User: The target is a bacterial DUF5329 domain-containing protein: MNPFLKLCLFLLLAGFGVQTQAATEVRNEARDIEALIQTVAHLQGATFLRNGSEYTAVKAAEHLRLKWKNAGSRVKTAEQFIDYCATRSSMSGETYRIRLVDGKTVDSAVFLRARLKELRGAPATARPATR

The starting nanobody, numbered sequentially along its chain, is: QVQLQESGGGLVQAGGSLRLSCAASGRTFSIDMYGWFRQAPGKEREFVAAIEVAFGSTKYVDSVKGRFTISRDNSKNTVYLEMNSLKPEDTAVYYCGALAIGGSGSLKPENIEYWGQGTQVTVSS

In silico complex, binder last:
């Protein structure tokens, strides 16, 4: 597969539709944001720290989804999602943090930026097509 | 743009109660936090109370804890400040403020993006 334009070029005959082409592997910001939220939701055993309170992974993902919904058009990219919705409390100014099962604590934004880089650095054929 | 309009101020005796309202209009869907601030004569504007839109978390300045309650009515785009056990030192102009998602994330007045016009609260001894 060529790196960025492959999607549109390989679908001419199947009714799958070949868009010309730049759309074949067009980065879908909403799909990336959803993958980030799902990563949070599936961090079993992790504790999410915000405003002095501890939250489960499921509750933290729910909070992120509500902030994304409320952000509307202010969030156009996955990077903006991380910056605006997942980095710090508007109440305290404190960064959101994650305590992982191994006991390490990381900033939520640092964790999610690393995950986004994985999603975007992987070859297209290696990306989870079913997600 | 977001417009904020306060109401409910007035004159009250010490120990009394008052309820302020802040009606929000315009592009309110992007607002992450609403707050109440106050400014006494000759003083800087100070934080009083705030409420986060997503989960309804609240924060108060220590001097009003247990006496003031901030709340929000989603259906009316209105934020309230219920003020009980009022003291003369609560006398000030009270301002509603709002911060959009992506703002600085601090409750300092210089970080607030939208302000109302203010409503006077006077507590007589």

Expert: All structures and effects here come from computational predictions of the binding interface, not from measurements.

User: The nanobody's CDR1 Asp32 forms a salt bridge with target Lys67 and a hydrogen bond with Ser90, while CDR3 Ile101 rests against target Asn70, Ala71 and Tyr84. Would D32N+I101N be preferred over the starting sequence?

Expert: No, it is predicted to bind far worse, with no reliable placement on the target. Losing the charge, the hydrophobic packing or both could be responsible.

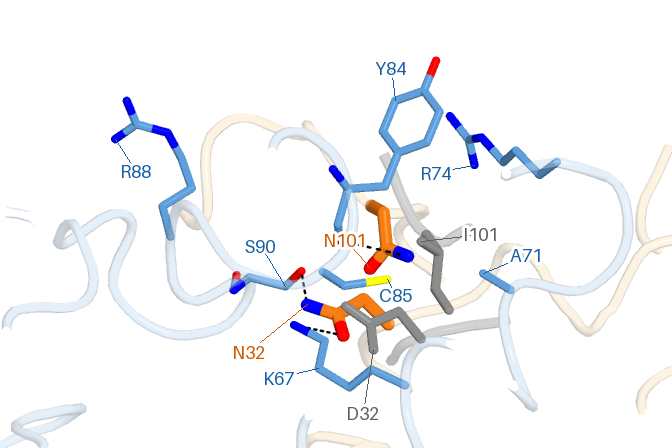
D32N+I101N near target Lys67, Tyr84 and Ser90, with old side chains gray, new ones orange and target residues blue. The close-ups each come from a single predicted structure, whose polar contacts are dashed; the text follows the consensus of the predictions, so the two can differ.

User: CDR2 Lys59 grazes target Met91, and CDR3 Ser106 grazes Ser90. Would K59H+S106Q bind better or worse?

Expert: Worse, in the prediction. His59 packs against Met91, but Gln106 only skims the target's Ser90–Gly93 loop, where it may be too bulky.

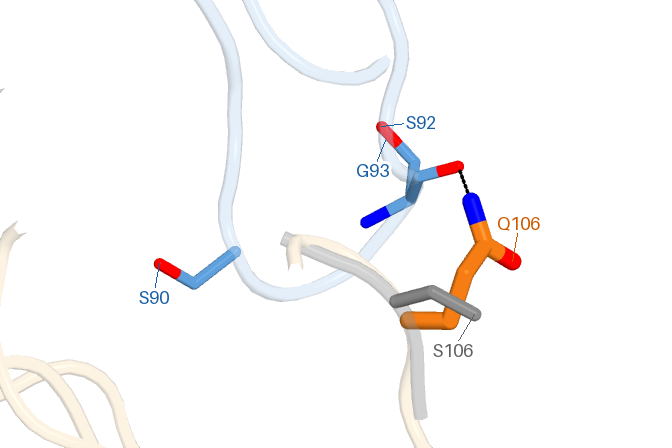
S106Q beside target Ser90, Ser92 and Gly93.

User: In CDR3, Ala100 brushes target Arg74, and Gly105 makes a backbone hydrogen bond with target Gly93. How does A100W+G105S affect the favourability of binding?

Expert: Predicted favourability goes down. The complex is too uncertain for its contacts to explain why.

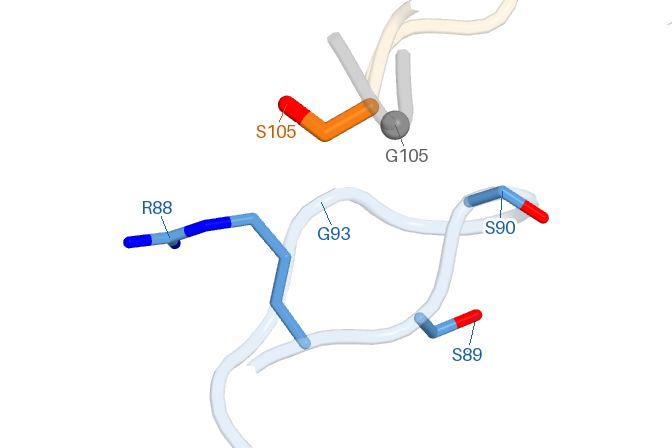
G105S beside target Ser90 and Gly93.

User: CDR1 Met33 lightly touches target Ser90 and Met91, and Ser106 lies near Ser90. Would M33L+S106G be preferred?

Expert: Yes, it is predicted to bind better and becomes the parent sequence. Leu33 packs against both residues, and Gly106 hydrogen-bonds to Ser90, backbone to backbone. Glycine probably lets the loops approach closely, though either edit could supply the gain.

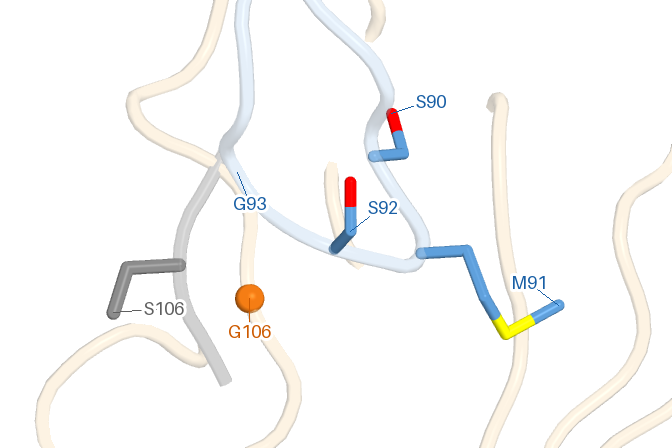
S106G beside target Ser90 and Met91.

User: Leu33 now sits against target Ser90 and Met91, and Ala100 still brushes Arg74. Is L33F+A100Q better or worse than the parent sequence?

Expert: Neither; predicted binding is about the same, so the parent stays. Phe33 keeps those contacts and Gln100 hydrogen-bonds to Arg74, but packing lost elsewhere may offset this.

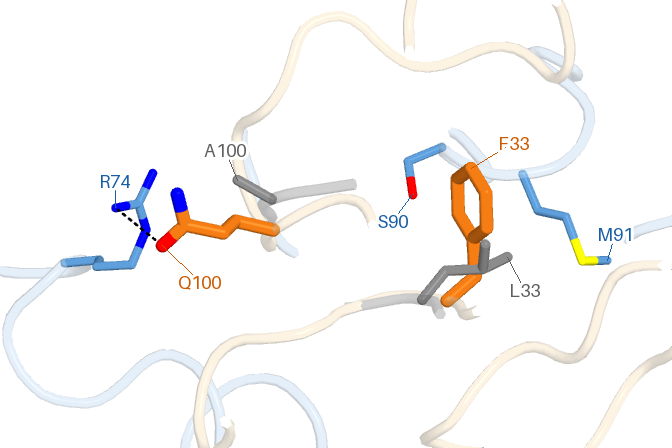
L33F+A100Q with target Arg74, Ser90 and Met91.

User: CDR2 Ser57 grazes target Met91, and Gly106 has its bond to Ser90. What does S57A+G106R do to favourability?

Expert: It falls in the model. Ala57 changes little, but Arg106 loses the backbone bond, and nanobody Asp32 and Leu99 stop packing against Ser90. The long side chain may hold the loops apart.

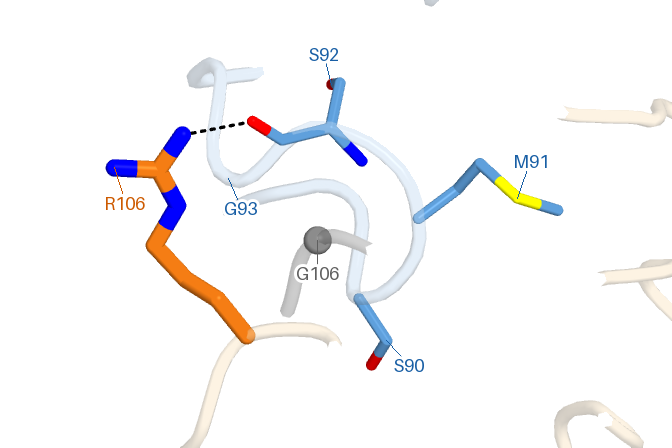
G106R beside target Ser90, Ser92 and Gly93.

User: CDR3 Gly102 makes only faint contact with target Tyr84. Would G102S be preferred?

Expert: No, the parent is predicted to bind far better. Ser102 is just as faint a contact, yet nanobody Glu52 loses its hydrogen bond to target His63, and Asp32 its packing against Ser90. CDR3 may need a backbone shape that glycine permits.

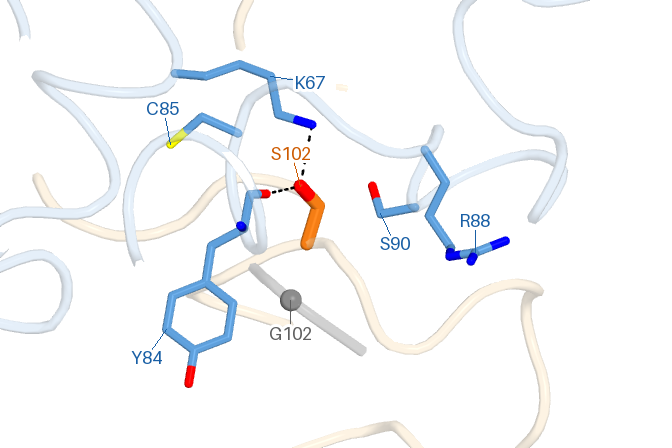
G102S near target Tyr84 and Cys85.

User: CDR1 Ser30 skims target Asn70 and Arg74. Would S30G bind better or worse?

Expert: Better, by prediction, making it the new parent sequence. Gly30 forms a backbone hydrogen bond with Asn70, probably because removing the side chain lets CDR1 settle against the helix.

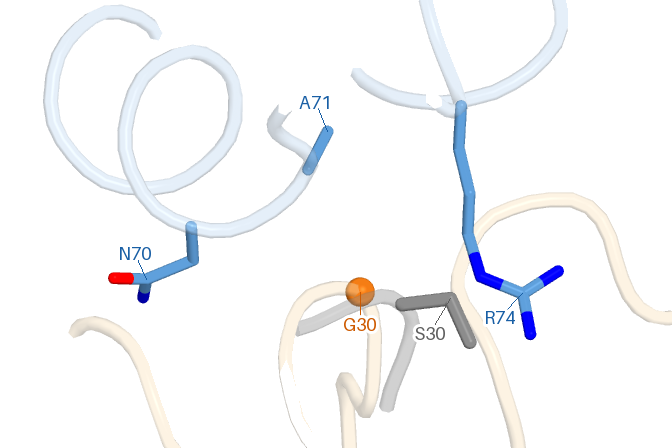
S30G beside target Asn70, Ala71 and Arg74.

User: CDR2 Ala54 just reaches target His63, Leu66, Lys67 and Asn70, and Ala100 just reaches Arg74. How does A54V+A100L affect favourability?

Expert: Computed favourability rises, and both edits carry forward. Val54 packs against Leu66, Lys67 and Asn70, and Leu100 against Arg74. Nanobody Arg27 and Phe29 gain backbone hydrogen bonds to Arg74, although Glu52 leaves His63. The larger nonpolar groups plausibly fill gaps along the lysine and arginine carbon chains; their separate contributions are unknown.

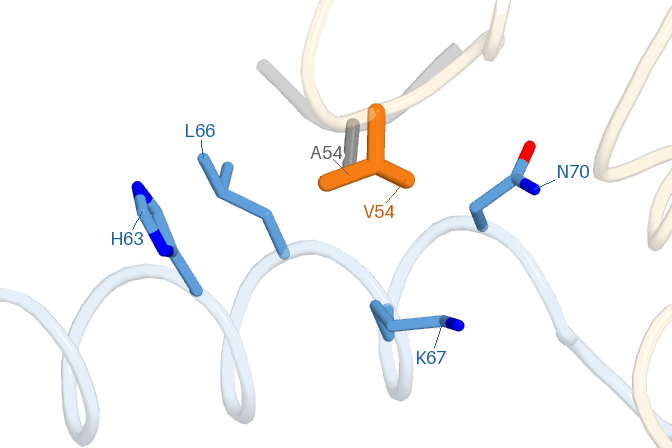
A54V against target Leu66, Lys67 and Asn70.

User: Gly105 now lightly touches target Ser89, Ser90 and Gly93. Would G105L be preferred?

Expert: No, the model favors the parent. Leu105 packs against Arg88, Ser90 and Gly93, but both CDR1 backbone bonds to Arg74 disappear. Added bulk here may shift the whole nanobody.

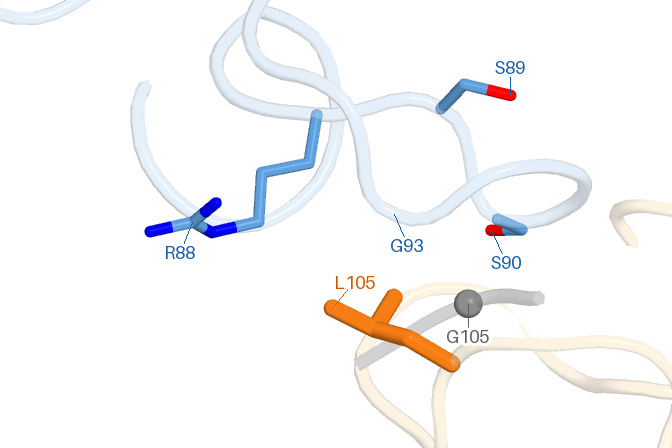
G105L beside target Arg88, Ser90 and Gly93.

User: CDR2 Phe55 lies against target Arg50, His63, Lys67 and Tyr96, and Ser57 grazes Arg50 and Met91. Is F55W+S57L better or worse?

Expert: About the same in prediction, so the parent stays. Trp55 moves toward target Tyr55, Lys59, Glu62 and Leu66, apparently trading one patch for another, while Leu57 remains peripheral.

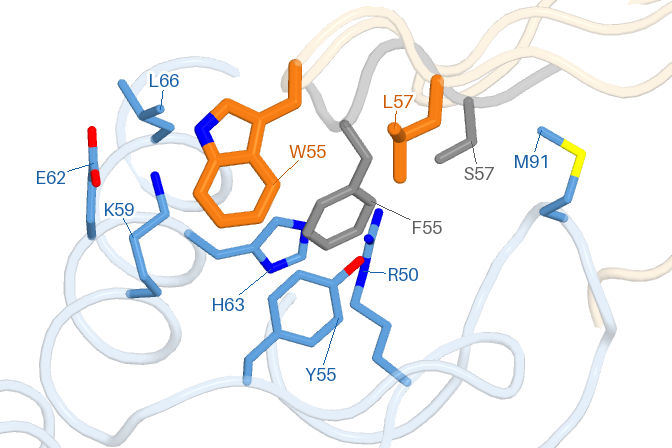
F55W+S57L near target Arg50, Tyr55, His63 and Leu66.

User: CDR1 Phe29 packs against target Ser73 and Arg74, and CDR2 Glu52 pairs with Arg50 and touches Met91. How does F29Y+E52V affect favourability?

Expert: It is expected to drop. Tyr29 keeps its contacts and adds a hydrogen bond to Ser73. Val52 still touches Met91 but cannot form the salt bridge, the likelier cost.

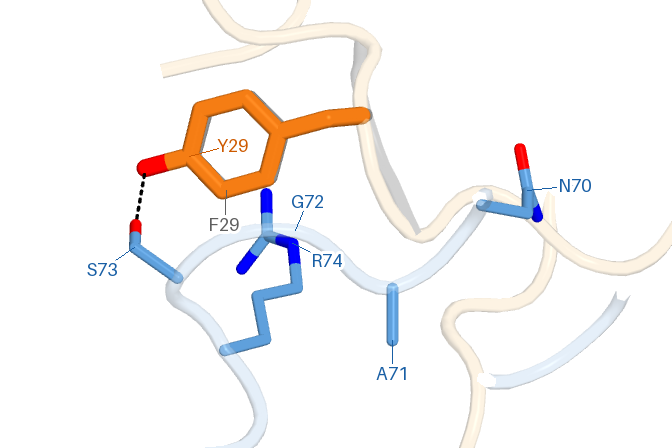
F29Y beside target Ser73 and Arg74.

User: Phe29 and Gly106 make backbone bonds to target Arg74 and Ser90, respectively. Would F29V+G106V be preferred?

Expert: No, predicted binding is weaker. Val29 loses Ser73 and Arg74, perhaps for lack of reach. Val106 packs against Gly93 and gives up its Ser90 bond, which nanobody Leu107 takes over.

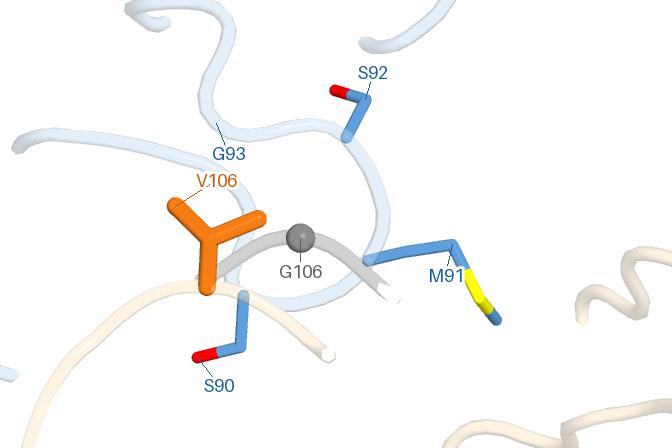
G106V beside target Ser90 and Gly93.

User: CDR1 Ile31 bonds through its backbone to target Asn70, and Asp32 holds Lys67 and Ser90. Would I31R+D32V bind better or worse?

Expert: Far worse, computationally, with no dependable binding arrangement. As with D32N+I101N, the acid is gone, suggesting that its salt bridge matters, though neither variant isolates it.

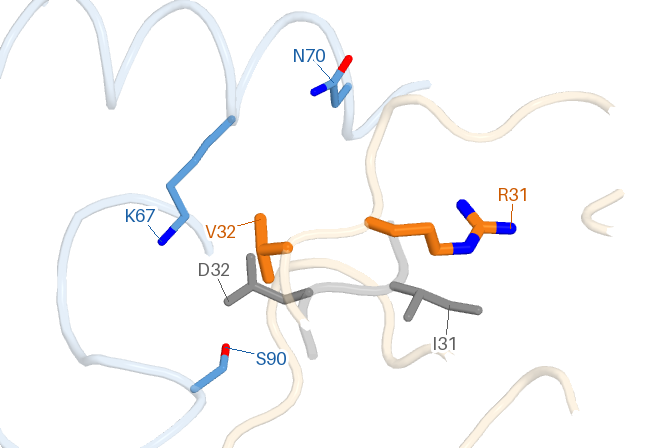
I31R+D32V near target Lys67, Asn70 and Ser90.

User: Phe55 occupies its patch around target His63, and CDR3 Ser104 brushes Arg88 and Gly93. What does F55K+S104N do to favourability?

Expert: It is essentially unaffected in the model, and the parent stays. Lys55 forms a salt bridge with target Glu62 and packs against Leu66, but nears the positive target Lys59, so gains and losses may cancel. Asn104 stays marginal.

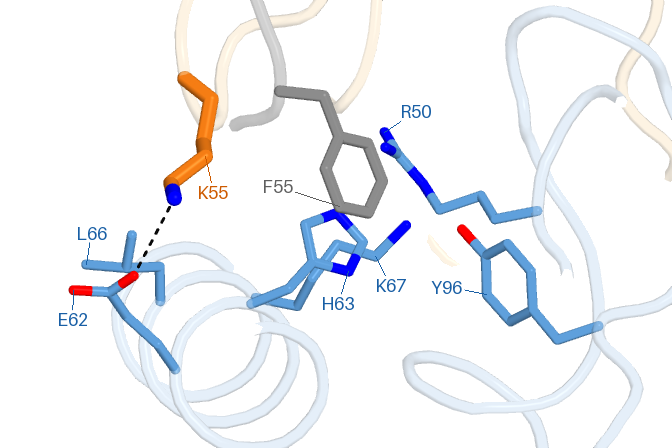
F55K near target Glu62, His63 and Leu66.

User: Phe29 covers target Ser73 and Arg74, and Ile31 bonds to Asn70. Would F29I+I31D be preferred?

Expert: No, it is predicted to bind far worse. Asp31 keeps the backbone bond, but Ile29 loses Ser73 and Arg74, much as valine does. The missing ring may matter, as may the new charge beside nanobody Asp32.

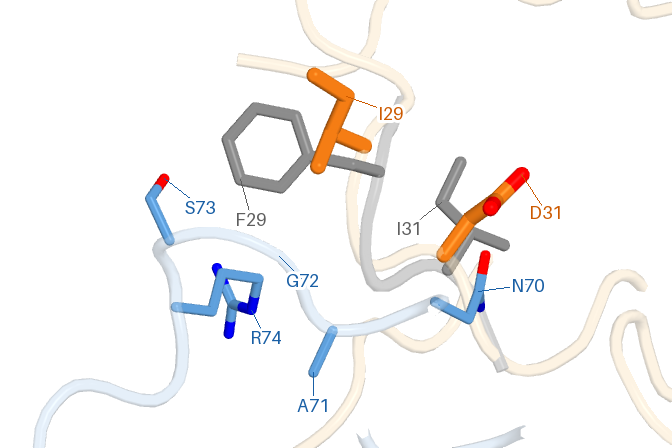
F29I+I31D near target Asn70, Ser73 and Arg74.

User: Gly30 bonds to target Asn70, and Leu33 packs against Ser90 and Met91. Is G30E+L33M better or worse?

Expert: Worse, as modelled. Met33 keeps the packing. Glu30 touches Arg74 without a salt bridge, and CDR1 loses that Asn70 bond and both backbone bonds to Arg74, consistent with position 30 having little room.

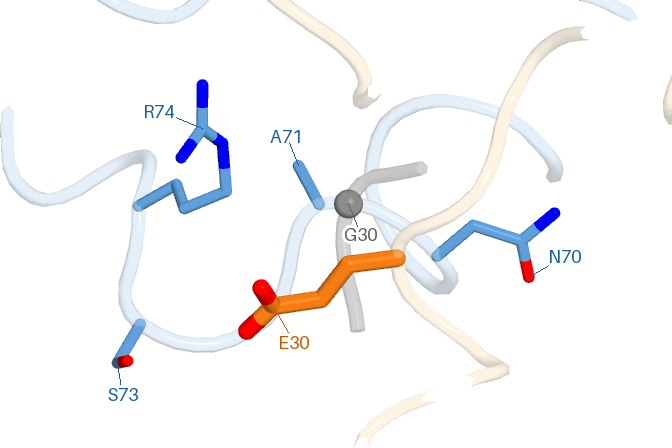
G30E near target Asn70 and Arg74.

User: Which design is best overall?

Expert: S30G+M33L+A54V+A100L+S106G, predicted to bind far better than the start, with a confidently modelled interface: QVQLQESGGGLVQAGGSLRLSCAASGRTFGIDLYGWFRQAPGKEREFVAAIEVVFGSTKYVDSVKGRFTISRDNSKNTVYLEMNSLKPEDTAVYYCGALLIGGSGGLKPENIEYWGQGTQVTVSS

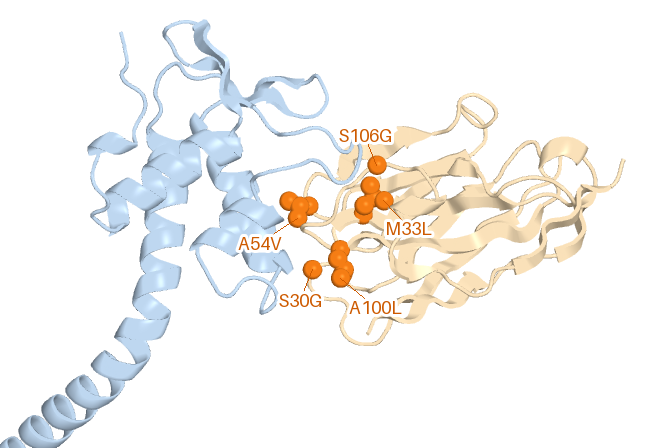
The final complex, with the target pale blue, the nanobody pale orange and side chains that differ from the start as orange spheres.

User: What does this target want from a binder?

Expert: The predictions favor close backbone contact and moderate nonpolar packing. On the nanobody, that means glycine at 30 and 106, bonding to target Asn70 and Ser90, and glycine at 102 and 105, probably for loop shape and clearance. Val54 and Ile101 meet the target helix around Lys67, Leu33 and Leu107 meet Met91, and Leu100 and an aromatic residue at 29 meet Arg74. Acids at 32 and 52 pair with target Lys67 and Arg50, while position 55 appears tolerant.

The predictions argue against removing those acids, putting valine or isoleucine at 29, or adding side chains at the four glycines, even when they create contacts. Only positions 30, 102 and 105 are tested alone, so the other preferences are less certain.